An arginine, long and positively charged, stands out beside a cluster of mostly nonpolar residues on the target, a bacterial DUF4387 domain-containing protein. The binder is a nanobody with three recognition loops, CDR1 to CDR3. Every structure and binding effect described here is computed rather than measured.

Target sequence: MSQTLADIAPVIRSKNAGPTLLTIDVMFKDSAAYRRGLAAVTRDTVAKLYGLEPGAVKLAPYPPALALKITIPRLVTAGSPGDRDVYGAQQHAPLLTVPA

Starting nanobody: QVQLVESGGGSVQAGGSLRLSCAASGQTFSLESAGWFRQAPGKEREGVAALRTRDGSTYYADSVKGRFTVSLDNAKNTVYLQMNSLKPEDTALYYCAASNVDYLSVDSDLYFVYWGQGTQVTVSA

The predicted pose of the binder on its target:
């Protein structure tokens, strides 16, 4: 396990998809990184990182851009009391260290 | 990580049948789709059939519909390709592939992340 998702994907970013969902885009540097990333990022892995059931995780590859979109429920509804990241821009951080 | 091992390839006369097996090991619980691809000498690799592991739904390339059947044995983590009415043009190296995303097609091999080494099928006239 010498590399992480952050090492093979120059772009990993999150944003809100409405008030209750979060999307995380992962853009890989080349096709080899893309294949490694798809193998590393499973619904089970994401669910464990975010405290979710695997069925709540949606994974959508987009091969033309060598990208993977991850859609999950927000842990805190956007704009509610307790929300420390209203735009959802910092919530990809648990993914950075996933072994790839 | 997942390892795939194909078996069942061989030589057969036209009109014959073969059954390919693809045994999966490792973190197989994450696999959502499986498929078969083939590559004849001098040609690009082409999709043959796909299967969704959750419900057993199948997809077939037009060239094999009605002749090939893909199936899954969950207890053995093994995907099968039953090939009937074989033709010389079915001669190829057959690869098993699998993915941890739901993709019920073989139009693109870029959705498949795990690949076997391939098993040779030769159909003589």
């Amino acid at each position: 396990m010498s590399q992480t998702l952050a090492d093979i994907a120059p772009v990993i970013r999150s944003k809100n998809a409405g008030p209750t969902l979060l999307t995380i885009d992962v853009m890989f540097k080349d096709s080899a990184a893309y294949r490694r990333g798809l193998a590393a990022v499973t619904r089970d892995t994401v669910a464990k990182l975010y405290g979710l059931e695997p069925g709540a995780v949606k994974l959508a590859p987009y091969p033309p851009a060598l990208a993977l979109k991850i859609t999950i429920p927000r842990l805190v509804t956007a704009g509610s009391p307790g929300d420390r990241d209203v735009y959802g821009a910092q919530q990809h951080a648990p993914l950075l260290t996933v072994p790839a | 990580q997942v390892q795939l091992v194909e078996s069942g390839g061989g030589s057969v006369q036209a009109g014959g049948s073969l059954r390919l097996s693809c045994a999966a090991s490792g973190q197989t619980f994450s696999l959502e789709s499986a498929g078969w691809f083939r590559q004849a000498p001098g040609k690009e690799r082409e999709g043959v059939a796909a299967l969704r592991t959750r419900d057993g739904s199948t997809y077939y390339a037009d060239s094999v519909k009605g002749r090939f059947t893909v199936s899954l044995d969950n207890a053995k983590n093994t995907v099968y390709l039953q090939m009937n009415s074989l033709k010389p043009e079915d001669t190829a190296l057959y690869y098993c592939a699998a993915s941890n995303v739901d993709y019920l097609s073989v139009d693109s091999d870029l959705y498949f992340v795990y690949w076997g080494q391939g098993t040779q099928v030769t159909v003589s006239a």

Numbering runs sequentially along each chain, not by an antibody scheme, and all changes are in the nanobody. The starting design has no reliably modelled position on the target.

## Variant 1: positions 29 and 113

Phe29→Ile in CDR1, together with Val113→Tyr in CDR3, makes predicted binding weaker than at the start. One aromatic ring is removed and another added, but neither design docks convincingly, so contacts cannot explain the difference.

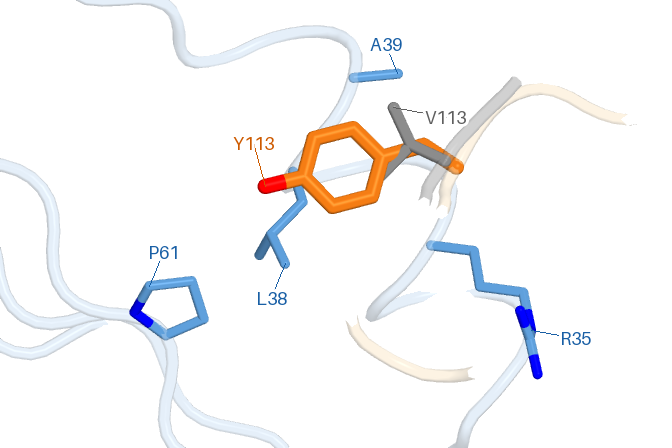
Val113→Tyr with target Arg35, Leu38, Ala39 and Pro61, the old side chain in gray, the new in orange and target residues in blue. Here and below, any dashes link polar atoms that lie close in one sampled model; the text counts only contacts that most of the models share.

## Variant 2: positions 101 and 113

Val101→Ile and Val113→Asp may render the nanobody less potent at binding, by prediction, than the starting design. CDR3 gains a little bulk and a negative charge, yet its placement remains uncertain. The starting design stays.

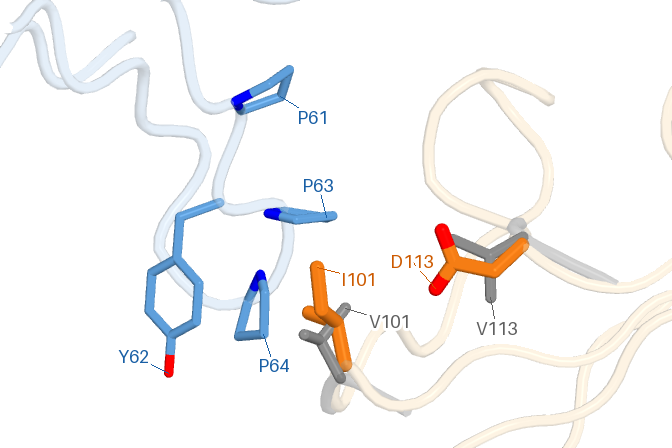
Val101→Ile and Val113→Asp with target Pro61, Tyr62, Pro63 and Pro64, the old binder laid onto the new pose.

## Variant 3: positions 29 and 113

Following Phe29→Ser and Val113→Pro, predicted binding is greatly enhanced. A defined interface appears, with Pro113 resting against the target's helical Arg35, Leu38 and Ala39, while Ser29 makes no lasting contact. Proline offers a compact nonpolar ring and restricts the backbone, so it may hold CDR3 in a suitable shape, although losing Phe29 could also matter. Both changes are carried forward.

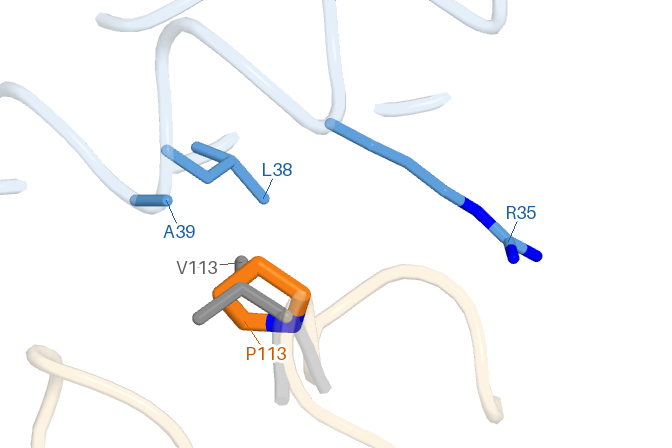
Val113→Pro with target Arg35, Leu38 and Ala39.

## Variant 4: positions 99 and 101

When it comes to Ser99→Thr and Val101→Pro in CDR3, computed binding gets much worse than in variant 3, the best design so far. Contacts do not explain this: residue 99 stays off the target, and Pro101, like valine, lies against the target's strand residues Leu59 and Pro61. Either change might strain the loop.

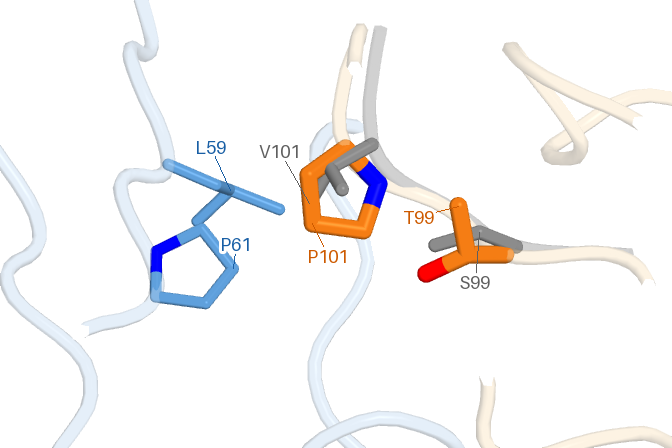
Val101→Pro and Ser99→Thr with target Leu59 and Pro61.

## Variant 5: positions 113 and 114

With Pro113→Gln and Tyr114→Asp in place, predicted binding falls sharply, and the docking becomes unreliable. Pro113 covered the target helix, while Tyr114 leaned on target Ala39 and hydrogen-bonded to its backbone. Two polar replacements probably make a poor cover for this largely nonpolar surface.

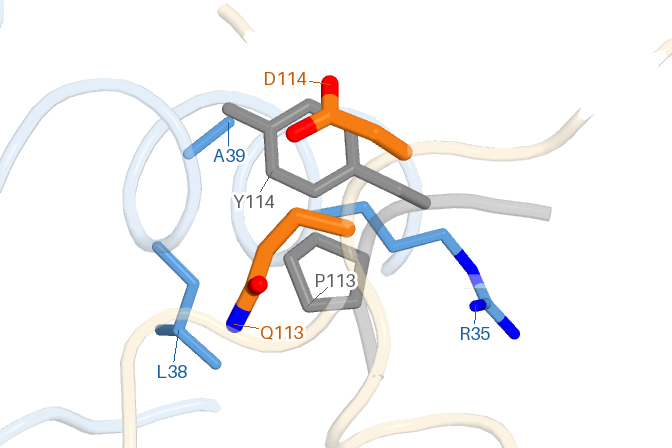
Pro113→Gln and Tyr114→Asp with target Arg35, Leu38 and Ala39.

## Variant 6: positions 111 and 113

Tyr111→Leu with Pro113→Ile makes modelled binding far weaker, leaving no dependable arrangement of the two proteins. Tyr111 lay against target Pro61 and Pro63, and aromatic faces stack well on proline rings. Both replacements are hydrophobic, which suggests that shape or stiffness matters at one or both positions.

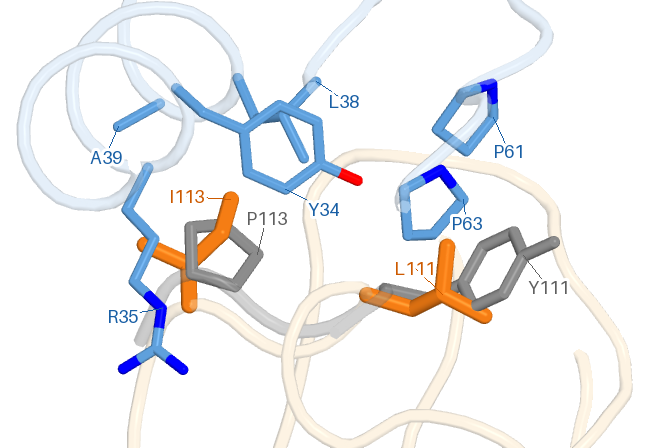
Pro113→Ile and Tyr111→Leu with target Tyr34, Arg35, Leu38, Ala39, Pro61 and Pro63.

## Variant 7: positions 100 and 101

Asn100→Asp and Val101→Thr are predicted to render the nanobody much less potent at binding than variant 3. Asn100 touched target Thr42 and hydrogen-bonded to the backbone of target Leu38 and Ala39. Aspartate cannot donate such bonds to carbonyl oxygens, and threonine brings a hydroxyl to a nonpolar contact. Either could explain why the complex loses definition.

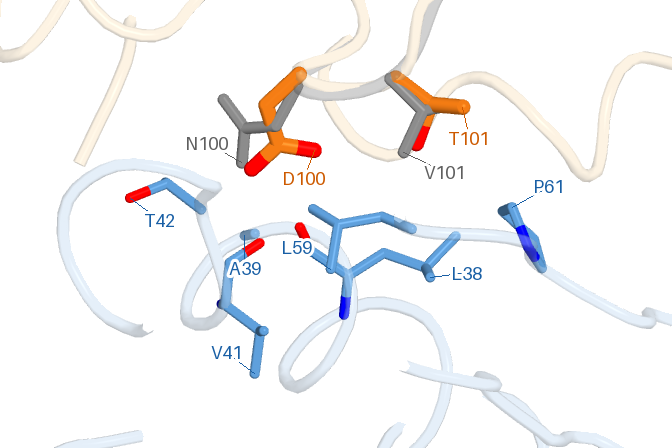
Asn100→Asp and Val101→Thr with target Leu38, Ala39, Val41, Thr42, Leu59 and Pro61, the variant laid onto the earlier design's pose.

## Variant 8: positions 30, 101 and 105

Following Ser30→Thr, Val101→Pro and Ser105→Thr, expected binding is greatly reduced, and no clear docking remains. Ser30 in CDR1 touched target Thr42, whereas Ser105 in CDR3 had no stable partner. Pro101, shared with variant 4, is a suspect, though the added methyl groups may contribute.

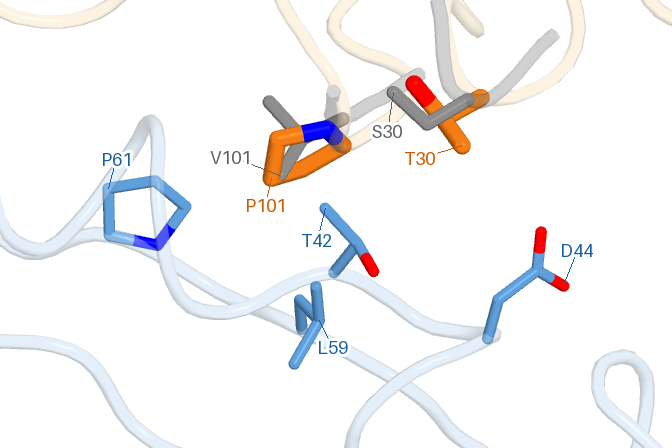
Val101→Pro and Ser30→Thr with target Thr42, Asp44, Leu59 and Pro61.

## Variant 9: positions 53 and 101

As for Thr53→Val in CDR2 paired with Val101→Pro, predicted binding gets far worse, and the placement is again uncertain. Thr53 had no regular contact to lose. Pro101 has now accompanied three large losses with different partners, suggesting that this part of CDR3 needs a backbone NH or a conformation that proline cannot supply.

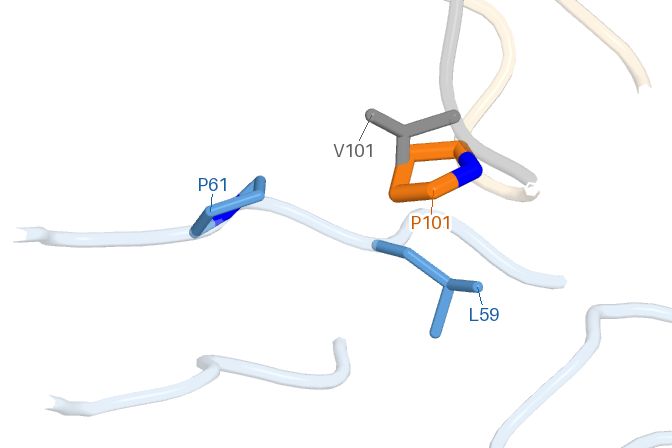
Val101→Pro with target Leu59 and Pro61.

## Variant 10: positions 110 and 111

With Leu110→Tyr and Tyr111→Leu in place, computed binding falls steeply, and the interface cannot be placed with confidence. Leu110 touched target Pro63 and hydrogen-bonded through its own backbone to target Tyr34. The swap preserves composition but shifts the ring that covered the target's prolines, so the location of that ring probably matters.

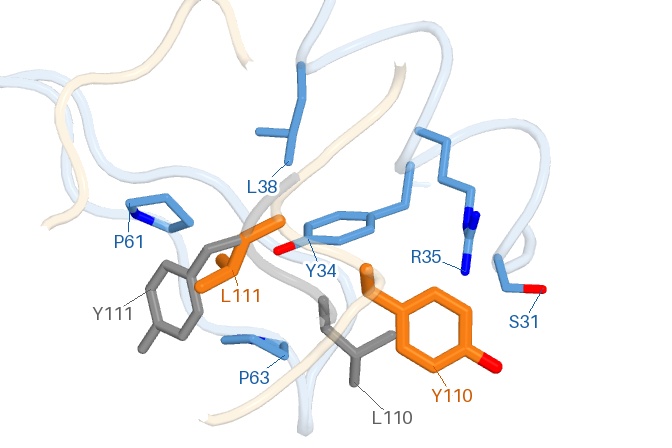
Leu110→Tyr and Tyr111→Leu with target Tyr34, Arg35, Leu38, Pro61 and Pro63.

## Variant 11: positions 101 and 103

Val101→Ala with Tyr103→Val makes predicted binding stronger than in variant 3. Alanine still reaches target Leu59 and Pro61, and Val103 meets Pro61, whereas the tyrosine had no consistent contact. The nanobody's Asn100 also gains a hydrogen bond to the backbone of target Val41. The smaller pair may let CDR3 sit closer, and this becomes the best design so far.

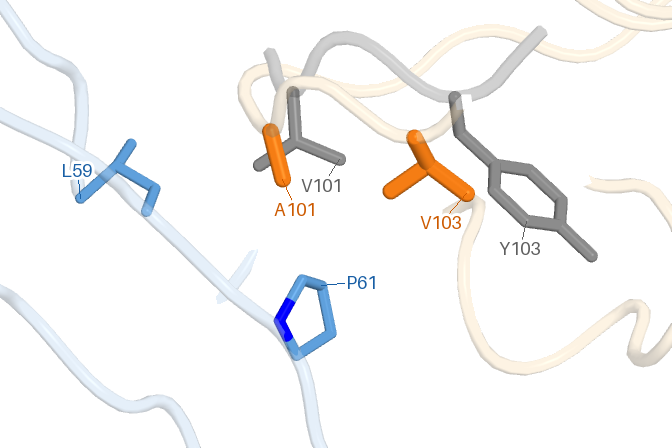
Val101→Ala and Tyr103→Val with target Leu59 and Pro61.

## Variant 12: positions 103, 113 and 114

Val103→Ala, Pro113→Lys and Tyr114→Trp may render the nanobody far less potent at binding than variant 11, according to the modelling. The docking is no longer trustworthy. Pro113 had covered the helix and formed a backbone hydrogen bond to target Arg35, whose positive charge could repel lysine. Less reach at 103 and more bulk at 114 may add to the loss.

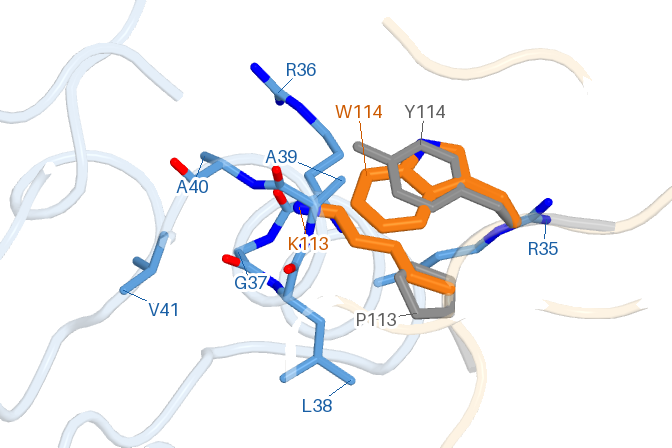
Pro113→Lys and Tyr114→Trp with target Arg35, Leu38 and Ala39, the variant laid onto the earlier design's pose.

## Variant 13: positions 32 and 114

Following Glu32→Tyr in CDR1 and Tyr114→Phe, predicted binding is reduced. Tyr32 still touches target Arg43 but cannot reproduce glutamate's salt bridge. Phe114 stays against target Ala39 without the hydroxyl's hydrogen bond. A new bond from the backbone of the nanobody's Asn100 to Arg43 apparently does not compensate.

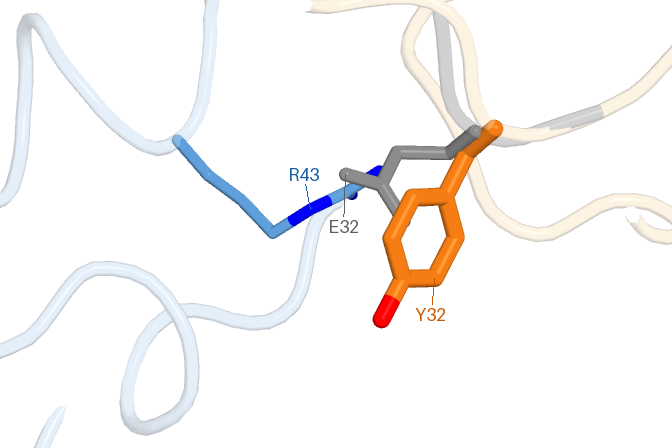
Glu32→Tyr with target Arg43.

## Variant 14: positions 103, 108 and 113

When it comes to Val103→Tyr, Ser108→Asp and Pro113→Ile, modelled binding gets much worse than in variant 11, with no well-defined complex. The changes undo two residues from earlier gains and put a charge where Ser108 only grazed target Pro63. Their separate costs cannot be told apart.

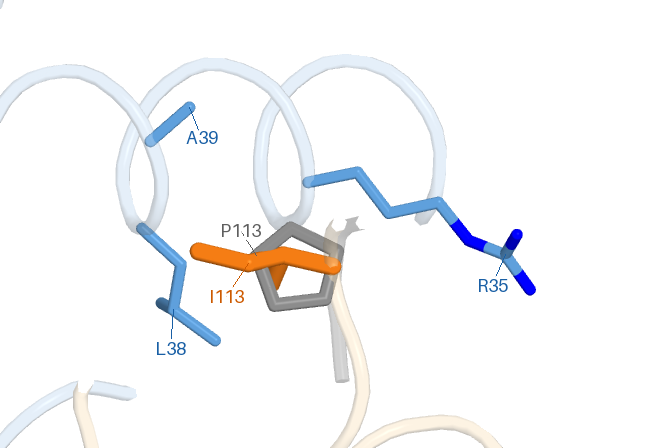
Pro113→Ile with target Arg35, Leu38 and Ala39.

## Variant 15: positions 54, 110 and 114

With Arg54→Ser, Leu110→Met and Tyr114→Phe in place, predicted binding rises above that of variant 11. Arg54 in CDR2 sat near target Arg43, so serine, which makes no persistent contact, probably relieves repulsion. Flexible Met110 keeps the backbone bond to target Tyr34 and the contact with Pro63, and now also nestles against Tyr34. Phe114 remains on target Ala39, so the hydroxyl appears dispensable here. All three changes are kept, though none can be credited alone.

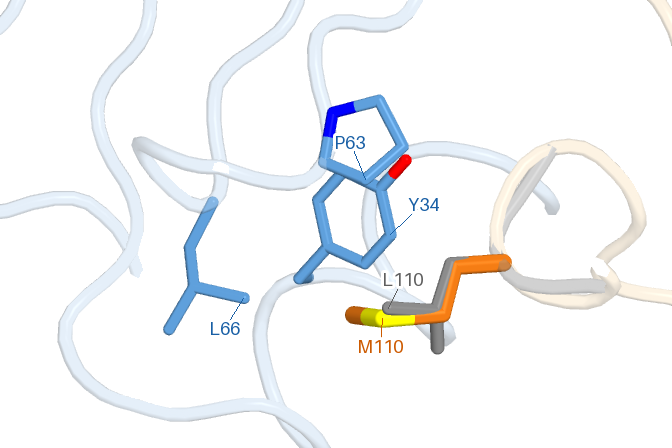
Leu110→Met with target Tyr34, Pro63 and Leu66.

## Variant 16: positions 30 and 114

Ser30→Gln with Phe114→Arg makes expected binding weaker than in variant 15. Gln30 still touches target Thr42, and Arg114 both contacts target Ala39 and hydrogen-bonds to its backbone, so the contacts do not explain the decline. Longer, flexible side chains may cost more to immobilize, or the added charge may suit this arginine-bearing site poorly.

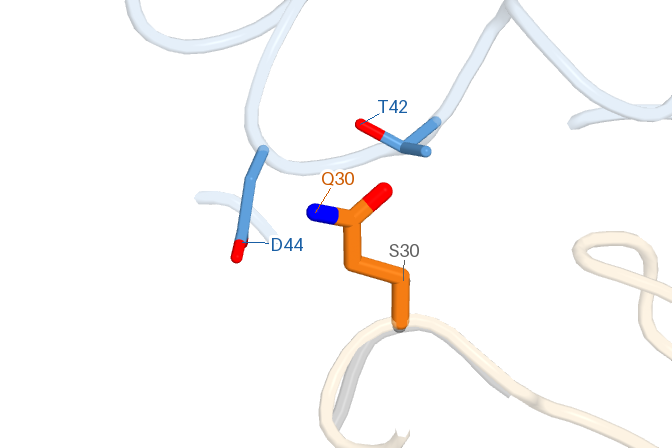
Ser30→Gln with target Thr42 and Asp44.

## Variant 17: positions 32 and 53

Glu32→Tyr and Thr53→Val are predicted to render the nanobody less potent at binding than variant 15. Tyr32 lies against target Arg43 and hydrogen-bonds to it, but the salt bridge is gone, and the nanobody's Asn100 loses contact with target Thr42. Residue 53 stays away from the target. Together with variant 13, this suggests that Arg43 prefers a charged partner.

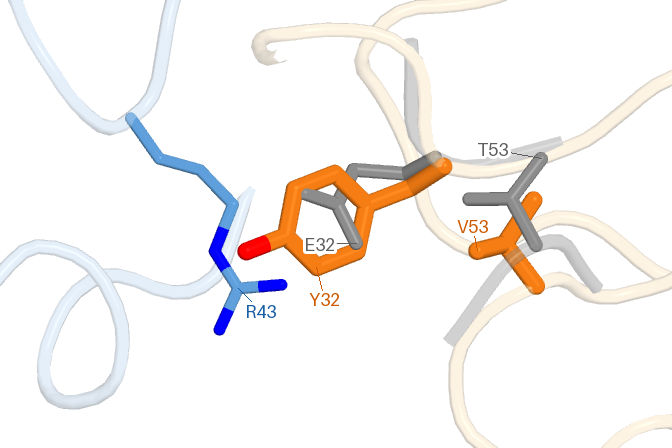
Glu32→Tyr and Thr53→Val with target Arg43.

## What the target asks of a binder

The best design overall is variant 15, with a confidently modelled interface and far better predicted binding than the start. It carries Phe29→Ser, Arg54→Ser, Val101→Ala, Tyr103→Val, Leu110→Met, Val113→Pro and Tyr114→Phe.

Final nanobody: QVQLVESGGGSVQAGGSLRLSCAASGQTSSLESAGWFRQAPGKEREGVAALRTSDGSTYYADSVKGRFTVSLDNAKNTVYLQMNSLKPEDTALYYCAASNADVLSVDSDMYFPFWGQGTQVTVSA

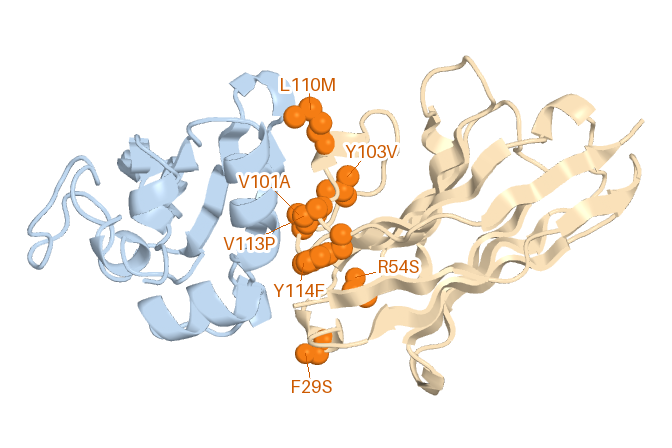
The whole final complex, with the target in pale blue, the nanobody in pale orange and side chains that differ from the start as orange spheres.

The predictions favor an interface carried mainly by CDR3. On the target's helix, they favor compact Pro113 against Arg35, Leu38 and Ala39, with aromatic Phe114 beside it and a hydrogen-bond donor, Asn100, facing the backbone of Leu38, Ala39 and Val41. Over the target's Leu59 and Pro61, small nonpolar side chains do best at nanobody positions 101 and 103. Aromatic Tyr111 suits the target's Pro61 and Pro63, and flexible, hydrophobic Met110 suits its Tyr34 and Pro63. In CDR1, the predictions favor small Ser30 by target Thr42 and acidic Glu32 opposite target Arg43.

Since no change was tested alone, the cautions are inferences. The predictions argue against proline at nanobody position 101, replacing Pro113 or Tyr111, and putting charges at 100 or 114. Around the target's Arg43, they favor keeping the salt bridge and keeping positive side chains away.